# Fitting a minibinder to a BrnT family toxin

The site on this BrnT family toxin from Nitrosomonas posed a mixed chemical problem. A binder had to satisfy the backbone of an exposed strand while also covering a helical surface where hydrophobic and charged side chains lay side by side.

Target sequence: MRYEWNPDKDKANLKKHGIGFNEACQIFKNDVFTWIDNRKNYNETRKISIGSLDGEIIIVVVHTDRNGLTRIISARPAKIKERRLYNEHFKKTSEGN

Starting minibinder, 63 residues: SNGHIELDAFRFRDFQTFIQFVRRGPYIIFLLPDDSDAVQRYDVRARSLDDARAIAERLIEAQ

The two are predicted to dock like this:
Amino acid sequence: MRYEWNPDKDKANLKKHGIGFNEACQIFKNDVFTWIDNRKNYNETRKISIGSLDGEIIIVVVHTDRNGLTRIISARPAKIKERRLYNEHFKKTSEGN
Amino acid sequence: SNGHIELDAFRFRDFQTFIQFVRRGPYIIFLLPDDSDAVQRYDVRARSLDDARAIAERLIEAQ
């Protein structure tokens, strides 16, 4: 899978959330939940994915498809409810290990 | 581990709802009330995604 992003947004996201986009895209190597982002009327289909970094932290990534590339728009740590959603399915091995 | 899972997401009343189709299994409904950190899971027999959505709405109405 190939990725792209706006470098200025990457820098801003790292400052705000402590997560760079090169790290955020690693969630797609493991188990993820993905759904369509219906929070606003975008000119493109945006998706929200929730996944794990190295089995330690769970993050939420907003992304879209652009010309066969996955464009990373934002990334942040998951909130408690989002972590519970992820763990309810991908289970206790992620909790303990 | 099931890899990459696409969820059907929608809002109904004060709930965020997610539905997963499970091959050879029941649909899995997740209900996330707006006023709580709880995540409710229901494994339901449904004939289709539209049927599962209707079941999810009835579960919310019963709250």

However plausible, the structures and binding effects here were all computed, not measured. Each variant was made from, and compared with, the best design up to that point, called the working design.

## D8->Y

Binder D8, in the second strand, had no persistent contact with the target. With tyrosine there, the binder was predicted to bind more strongly, and it became the working design. Y8 made no lasting contact either, so the interface did not explain the gain.

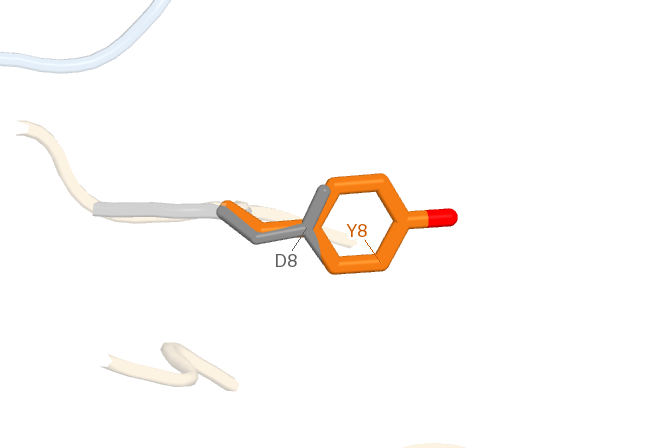
D8->Y, with the old side chain gray and the new one orange; target residues, blue in close-ups, are too distant to appear here. These views use one predicted model apiece and draw its polar contacts as dashes; a bond that most other predictions lack is treated as absent in the text.

## I5->V

Binder I5, in the first strand, paired its backbone with target V32 and T34 and rested against F33 and F90. Shortening it seemed not to matter for predicted binding, and isoleucine stayed. Valine, also branched and suited to strands, kept those contacts. The salt bridge from binder E6 to target K47 disappeared without evident cost.

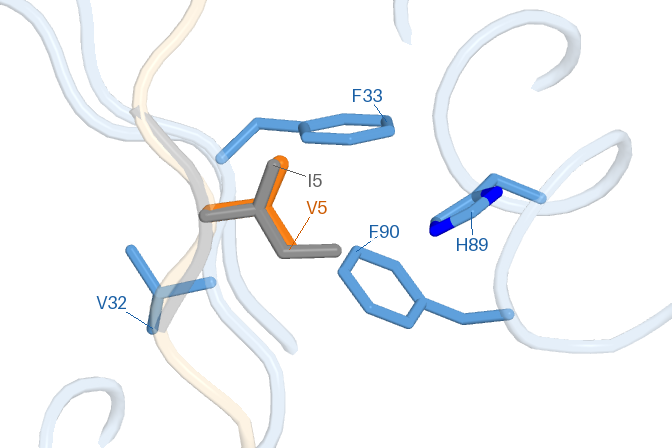
I5->V beside target V32, F33, H89 and F90.

## F30->M + D37->E

Binder F30, in the fourth strand, lay against target F33, L85, E88 and H89, while loop residue D37 touched target I80 and hydrogen-bonded through its backbone to R84. Put simply, the pair made the modelled binder stick less tightly, and was dropped. E37 preserved the loop's contacts, but M30 reached only L85, and binder R41 stopped leaning on E88. Losing the broad ring was the likelier cause, though it was not isolated here.

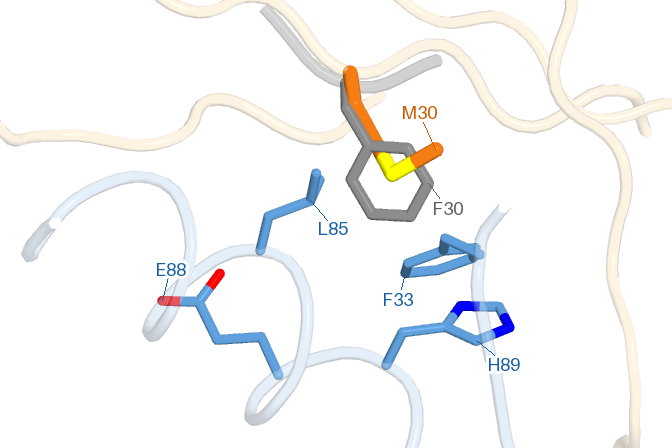
F30->M among target F33, L85, E88 and H89.

## P26->E + L49->R

Neither binder P26, in the fourth strand, nor L49, in the helix, consistently touched the target. Predicted affinity increased with this variant, and both changes were carried forward. The new residues also stayed off the interface, leaving the gain unexplained and their shares in it unknown.

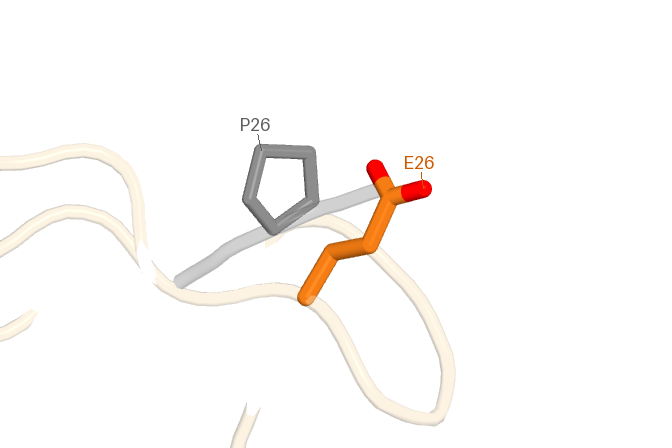
P26->E, with no target residue near enough to draw.

## L7->F + R41->M

Binder L7, in a loop, nestled against target F33 and W35 and paired its backbone with T34. Binder R41, in the fifth strand, lay along target E88 and hydrogen-bonded to its backbone. For predicted binding, the pair was very harmful and was discarded. The variant could not be placed reliably on the target. Crowding by phenylalanine or loss of arginine's polar end could have contributed.

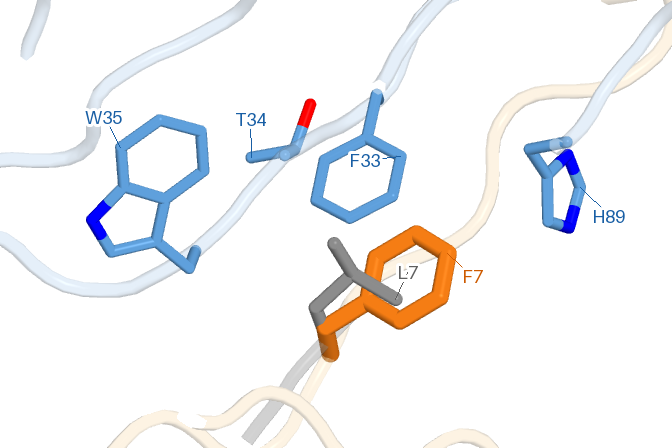
L7->F with target F33, T34, W35 and H89.

## Q20->F + F30->W

Binder Q20, in the third strand, hydrogen-bonded to target H89, which binder F30 touched along with target F33, L85 and E88. This variant was predicted to bind about as strongly as the working design, which stood. F20 made no sustained contact, and binder R41 lost its hydrogen bond, but W30 covered F33, L85 and H89 and hydrogen-bonded to E88. Gains and losses may have cancelled.

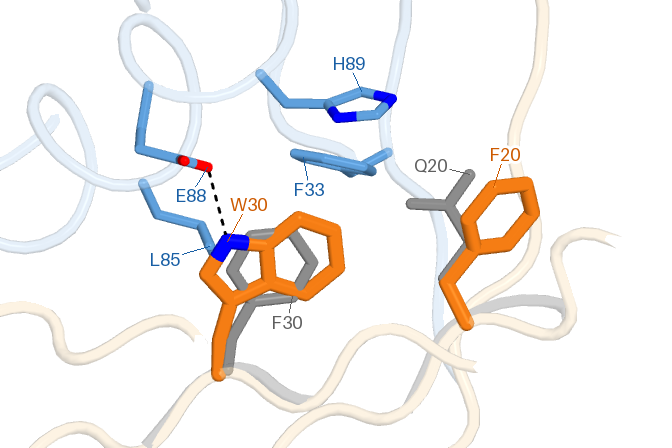
Q20->F + F30->W near target F33, L85, E88 and H89.

## F30->L

Binder F30, spanning target F33, L85, E88 and H89, was next changed alone. Leucine appeared to hurt predicted binding and was not kept. Like methionine, it reached only L85, and binder R41 again ceased to rest on E88. Hydrophobicity alone was apparently insufficient; this patch seemed to need an aromatic ring's breadth.

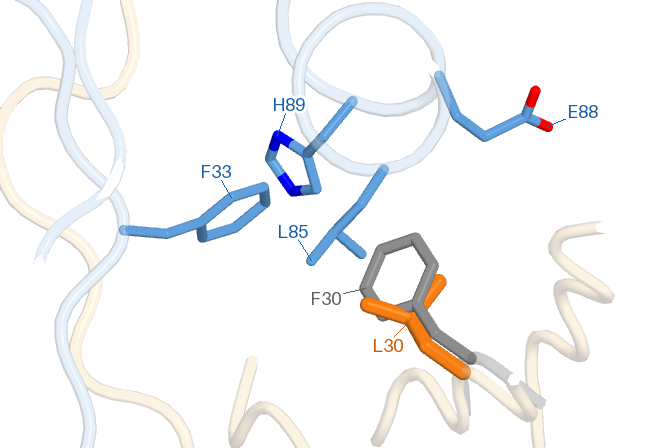
F30->L facing target F33, L85, E88 and H89.

## P33->I

Binder P33, in the fourth strand, hydrogen-bonded through its backbone to target K81. Isoleucine made the binder hold less tightly in the prediction, so proline remained. The bond survived, and the contacts offered no explanation. Proline's rigidity may have helped shape the following loop.

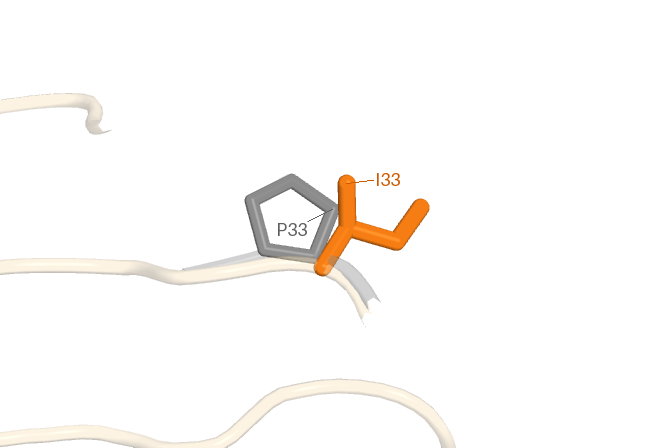
P33->I, with no target residue close enough to show.

## E6->L + A38->Y

In this comparison, binder E6 in the first strand only grazed target T34 and K47, as loop residue A38 did target K81 and R84. Computed affinity decreased, and neither change was retained. L6 brushed target T34 and W35, and Y38 settled against R84. However, binder H4 and R41 lost hydrogen bonds to the backbones of target N30 and E88, respectively, suggesting that the added contact came with a poorer fit elsewhere.

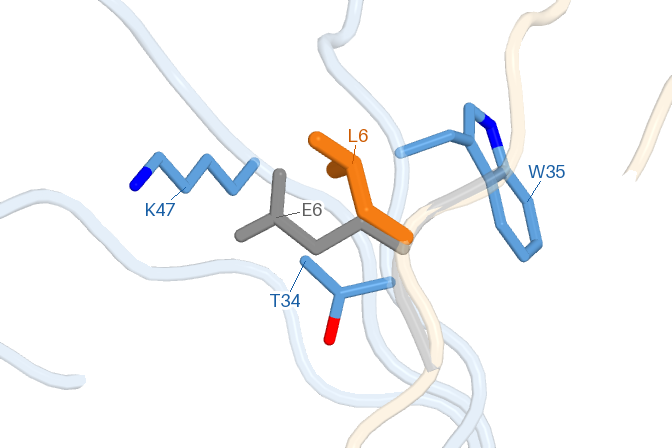
E6->L beside target T34, W35 and K47.

## L7->R

Binder L7, seated against target F33 and W35 and backbone-paired with T34, was now changed alone. For modelled binding, arginine was severely harmful, and leucine stayed. No dependable bound arrangement emerged. Probably a long, charged side chain was poorly accommodated where the strand pairing met this aromatic patch.

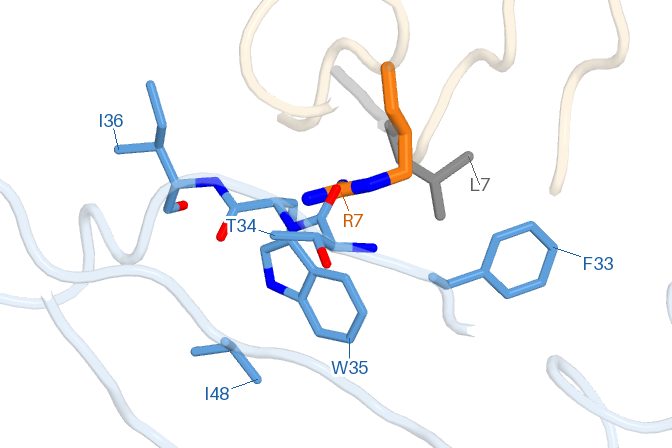
L7->R, overlaid on the earlier design's pose, with target F33, T34, W35, I36 and I48.

## Q20->M

Binder Q20 still offered its hydrogen bond to target H89. The methionine variant was predicted to bind more strongly and became the working design. M20 lay against H89 instead of hydrogen-bonding to it. A flexible, nonpolar chain plausibly fitted the histidine ring in a way that rigid phenylalanine, tried alongside W30, had not.

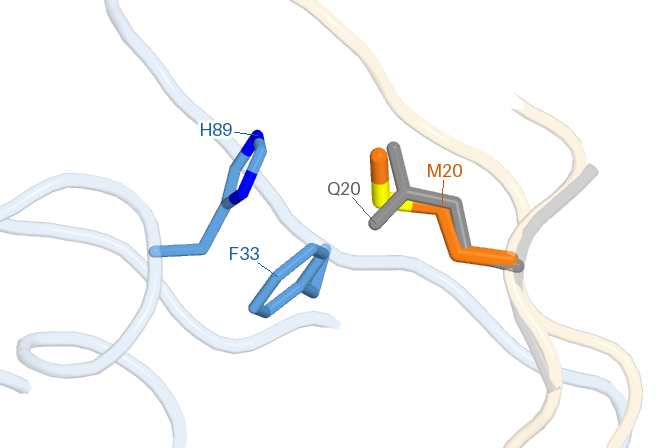
Q20->M next to target F33 and H89.

## S1->L + F30->R

The binder's terminal S1 skimmed target D31, and its F30 now rested on target L85 and E88. The pair seemed to hurt predicted binding badly and was rejected. The binder's placement became uncertain. Given the earlier results at position 30, I suspected the charge brought against L85, although the terminal change could not be excluded.

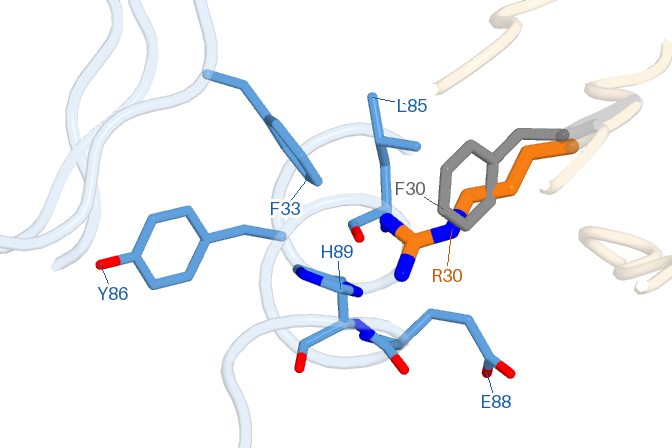
F30->R, superimposed on the earlier design's pose, with target F33, L85, Y86, E88 and H89.

## V39->R

Binder V39 sat in a loop against target R84 and L85. In short, arginine made the modelled binder stick far less tightly, and valine stayed. R39 kept both contacts and even formed a salt bridge with target E88. Yet binder N2 lost a hydrogen bond to target H89, E6 its bridge to target K47, and F30 its contact with E88. Accommodating the longer side chain probably disturbed the wider interface.

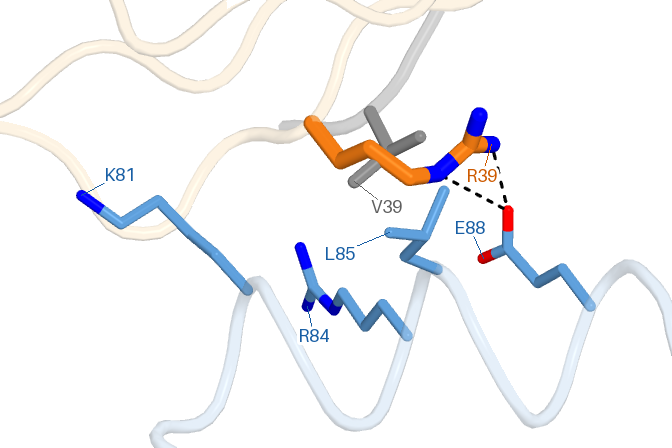
V39->R among target K81, R84, L85 and E88.

## L32->E + V39->Q

Binder L32, in the fourth strand, leaned on target K81, and binder V39 on target R84 and L85. Predicted affinity fell sharply, and the variant was set aside. There was no trustworthy complex to inspect. Lysine and arginine have nonpolar stems, which the original hydrophobic residues may have covered better than polar replacements could.

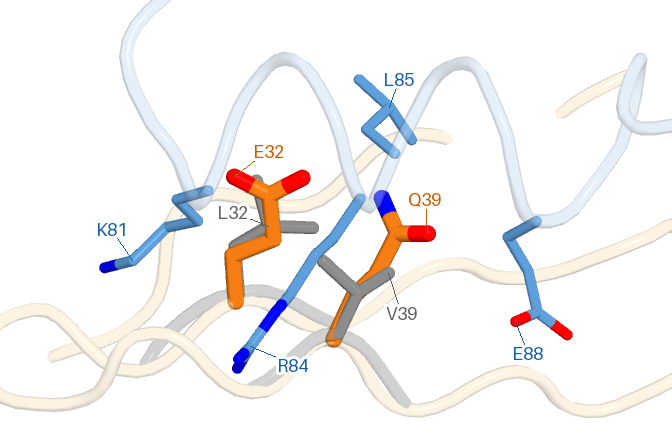
L32->E + V39->Q, laid over the earlier design's pose, with target K81, R84, L85 and E88.

## F18->Y

Binder F18, in the third strand, bridged target W35 and L85. For predicted binding, tyrosine was essentially inconsequential, and phenylalanine remained. Y18 met the same residues, suggesting that the ring did the work and the hydroxyl was merely tolerated.

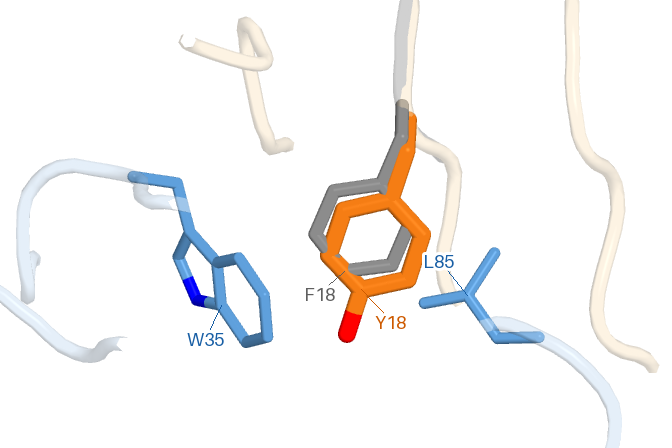
F18->Y with target W35 and L85.

## S36->G + R41->V

Binder S36, in a loop, hydrogen-bonded through its backbone to target K81, while binder R41 lay along target E88 and bonded to its backbone. This variant was predicted to bind much more weakly and was dropped. G36 kept its bond, whereas V41 touched E88 without one. Binder N2 also lost its bond to target H89, and F30 its contact with E88. A looser loop, the shorter side chain at 41, or both could have been responsible.

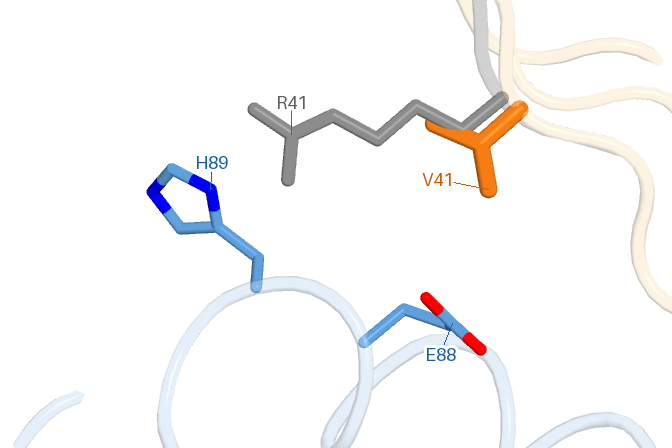
R41->V beside target E88 and H89.

## L7->M + F18->L

Binder L7 and F18 shared target W35, with L7 also engaging target F33 and T34, and F18 target L85. Together the changes appeared to hurt computed binding greatly, and neither was kept. All those contacts persisted, and binder M20 and V39 even gained contacts with target F33 and K81, respectively. The contacts therefore did not explain the loss; a less exact fit around W35 was one possibility.

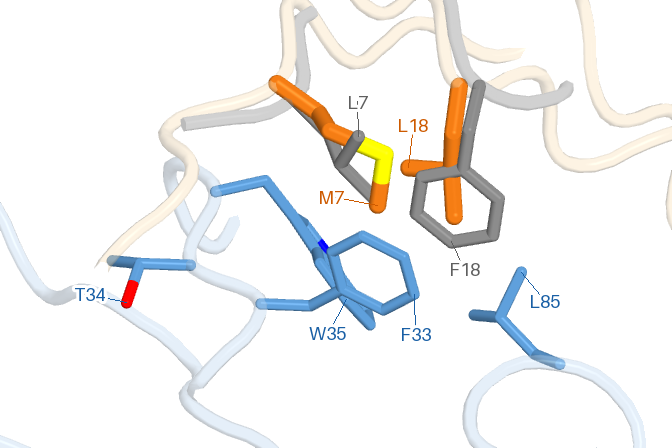
L7->M + F18->L with target F33, T34, W35 and L85.

## S1->N + A9->D

Binder S1 lightly brushed target D31, and binder A9, in the second strand, touched target W35. Predicted affinity roughly matched that of the working design, which was retained. N1 had no stable contact, D9 still met W35, and binder N2 lost its bond to target H89. Position 9 may have been exposed enough to keep a carboxylate solvated.

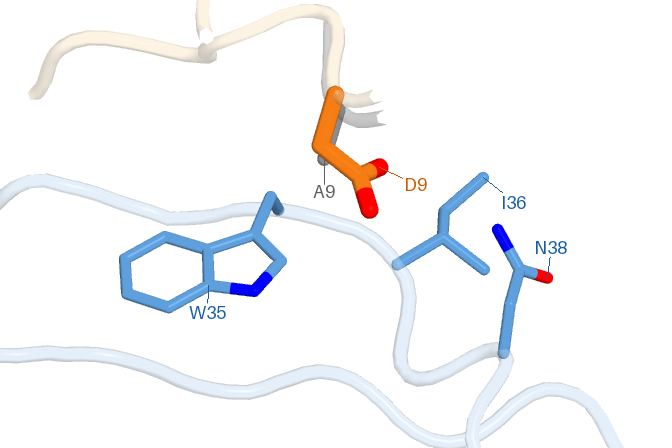
A9->D near target W35, I36 and N38.

## D8->Y + Q20->M + P26->E + L49->R

The best design carried these four changes and was predicted to bind far better than the start, with a confidently modelled interface. Of the four, only M20 consistently touched the target.

Final sequence: SNGHIELYAFRFRDFQTFIMFVRRGEYIIFLLPDDSDAVQRYDVRARSRDDARAIAERLIEAQ

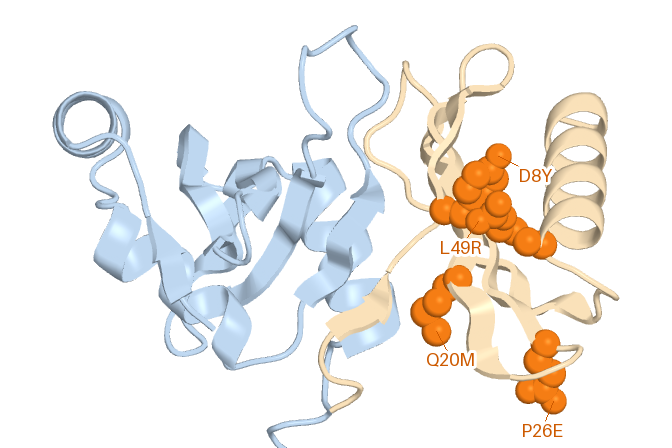
The final complex, with the target pale blue, the binder pale orange and side chains differing from the start as orange spheres.

The predictions favored a binder whose G3, I5 and L7 paired with the target's backbone at V32 and T34. Around target F33, W35 and L85, they favored isoleucine or valine at binder position 5, leucine at 7, phenylalanine or tyrosine at 18, and an aromatic ring at 30. Methionine at 20 suited target H89. Along the target's helix, the preferred binder kept L32, P33, S36, V39 and R41, although only P33 and V39 were tested singly.

The predictions argued against arginine at binder positions 7 and 39, nonaromatic side chains at 30, and replacing L7 and F18 together with methionine and leucine. Overall, they favored closely fitted nonpolar side chains over new charges at this interface, even where the target offered an opposite charge nearby.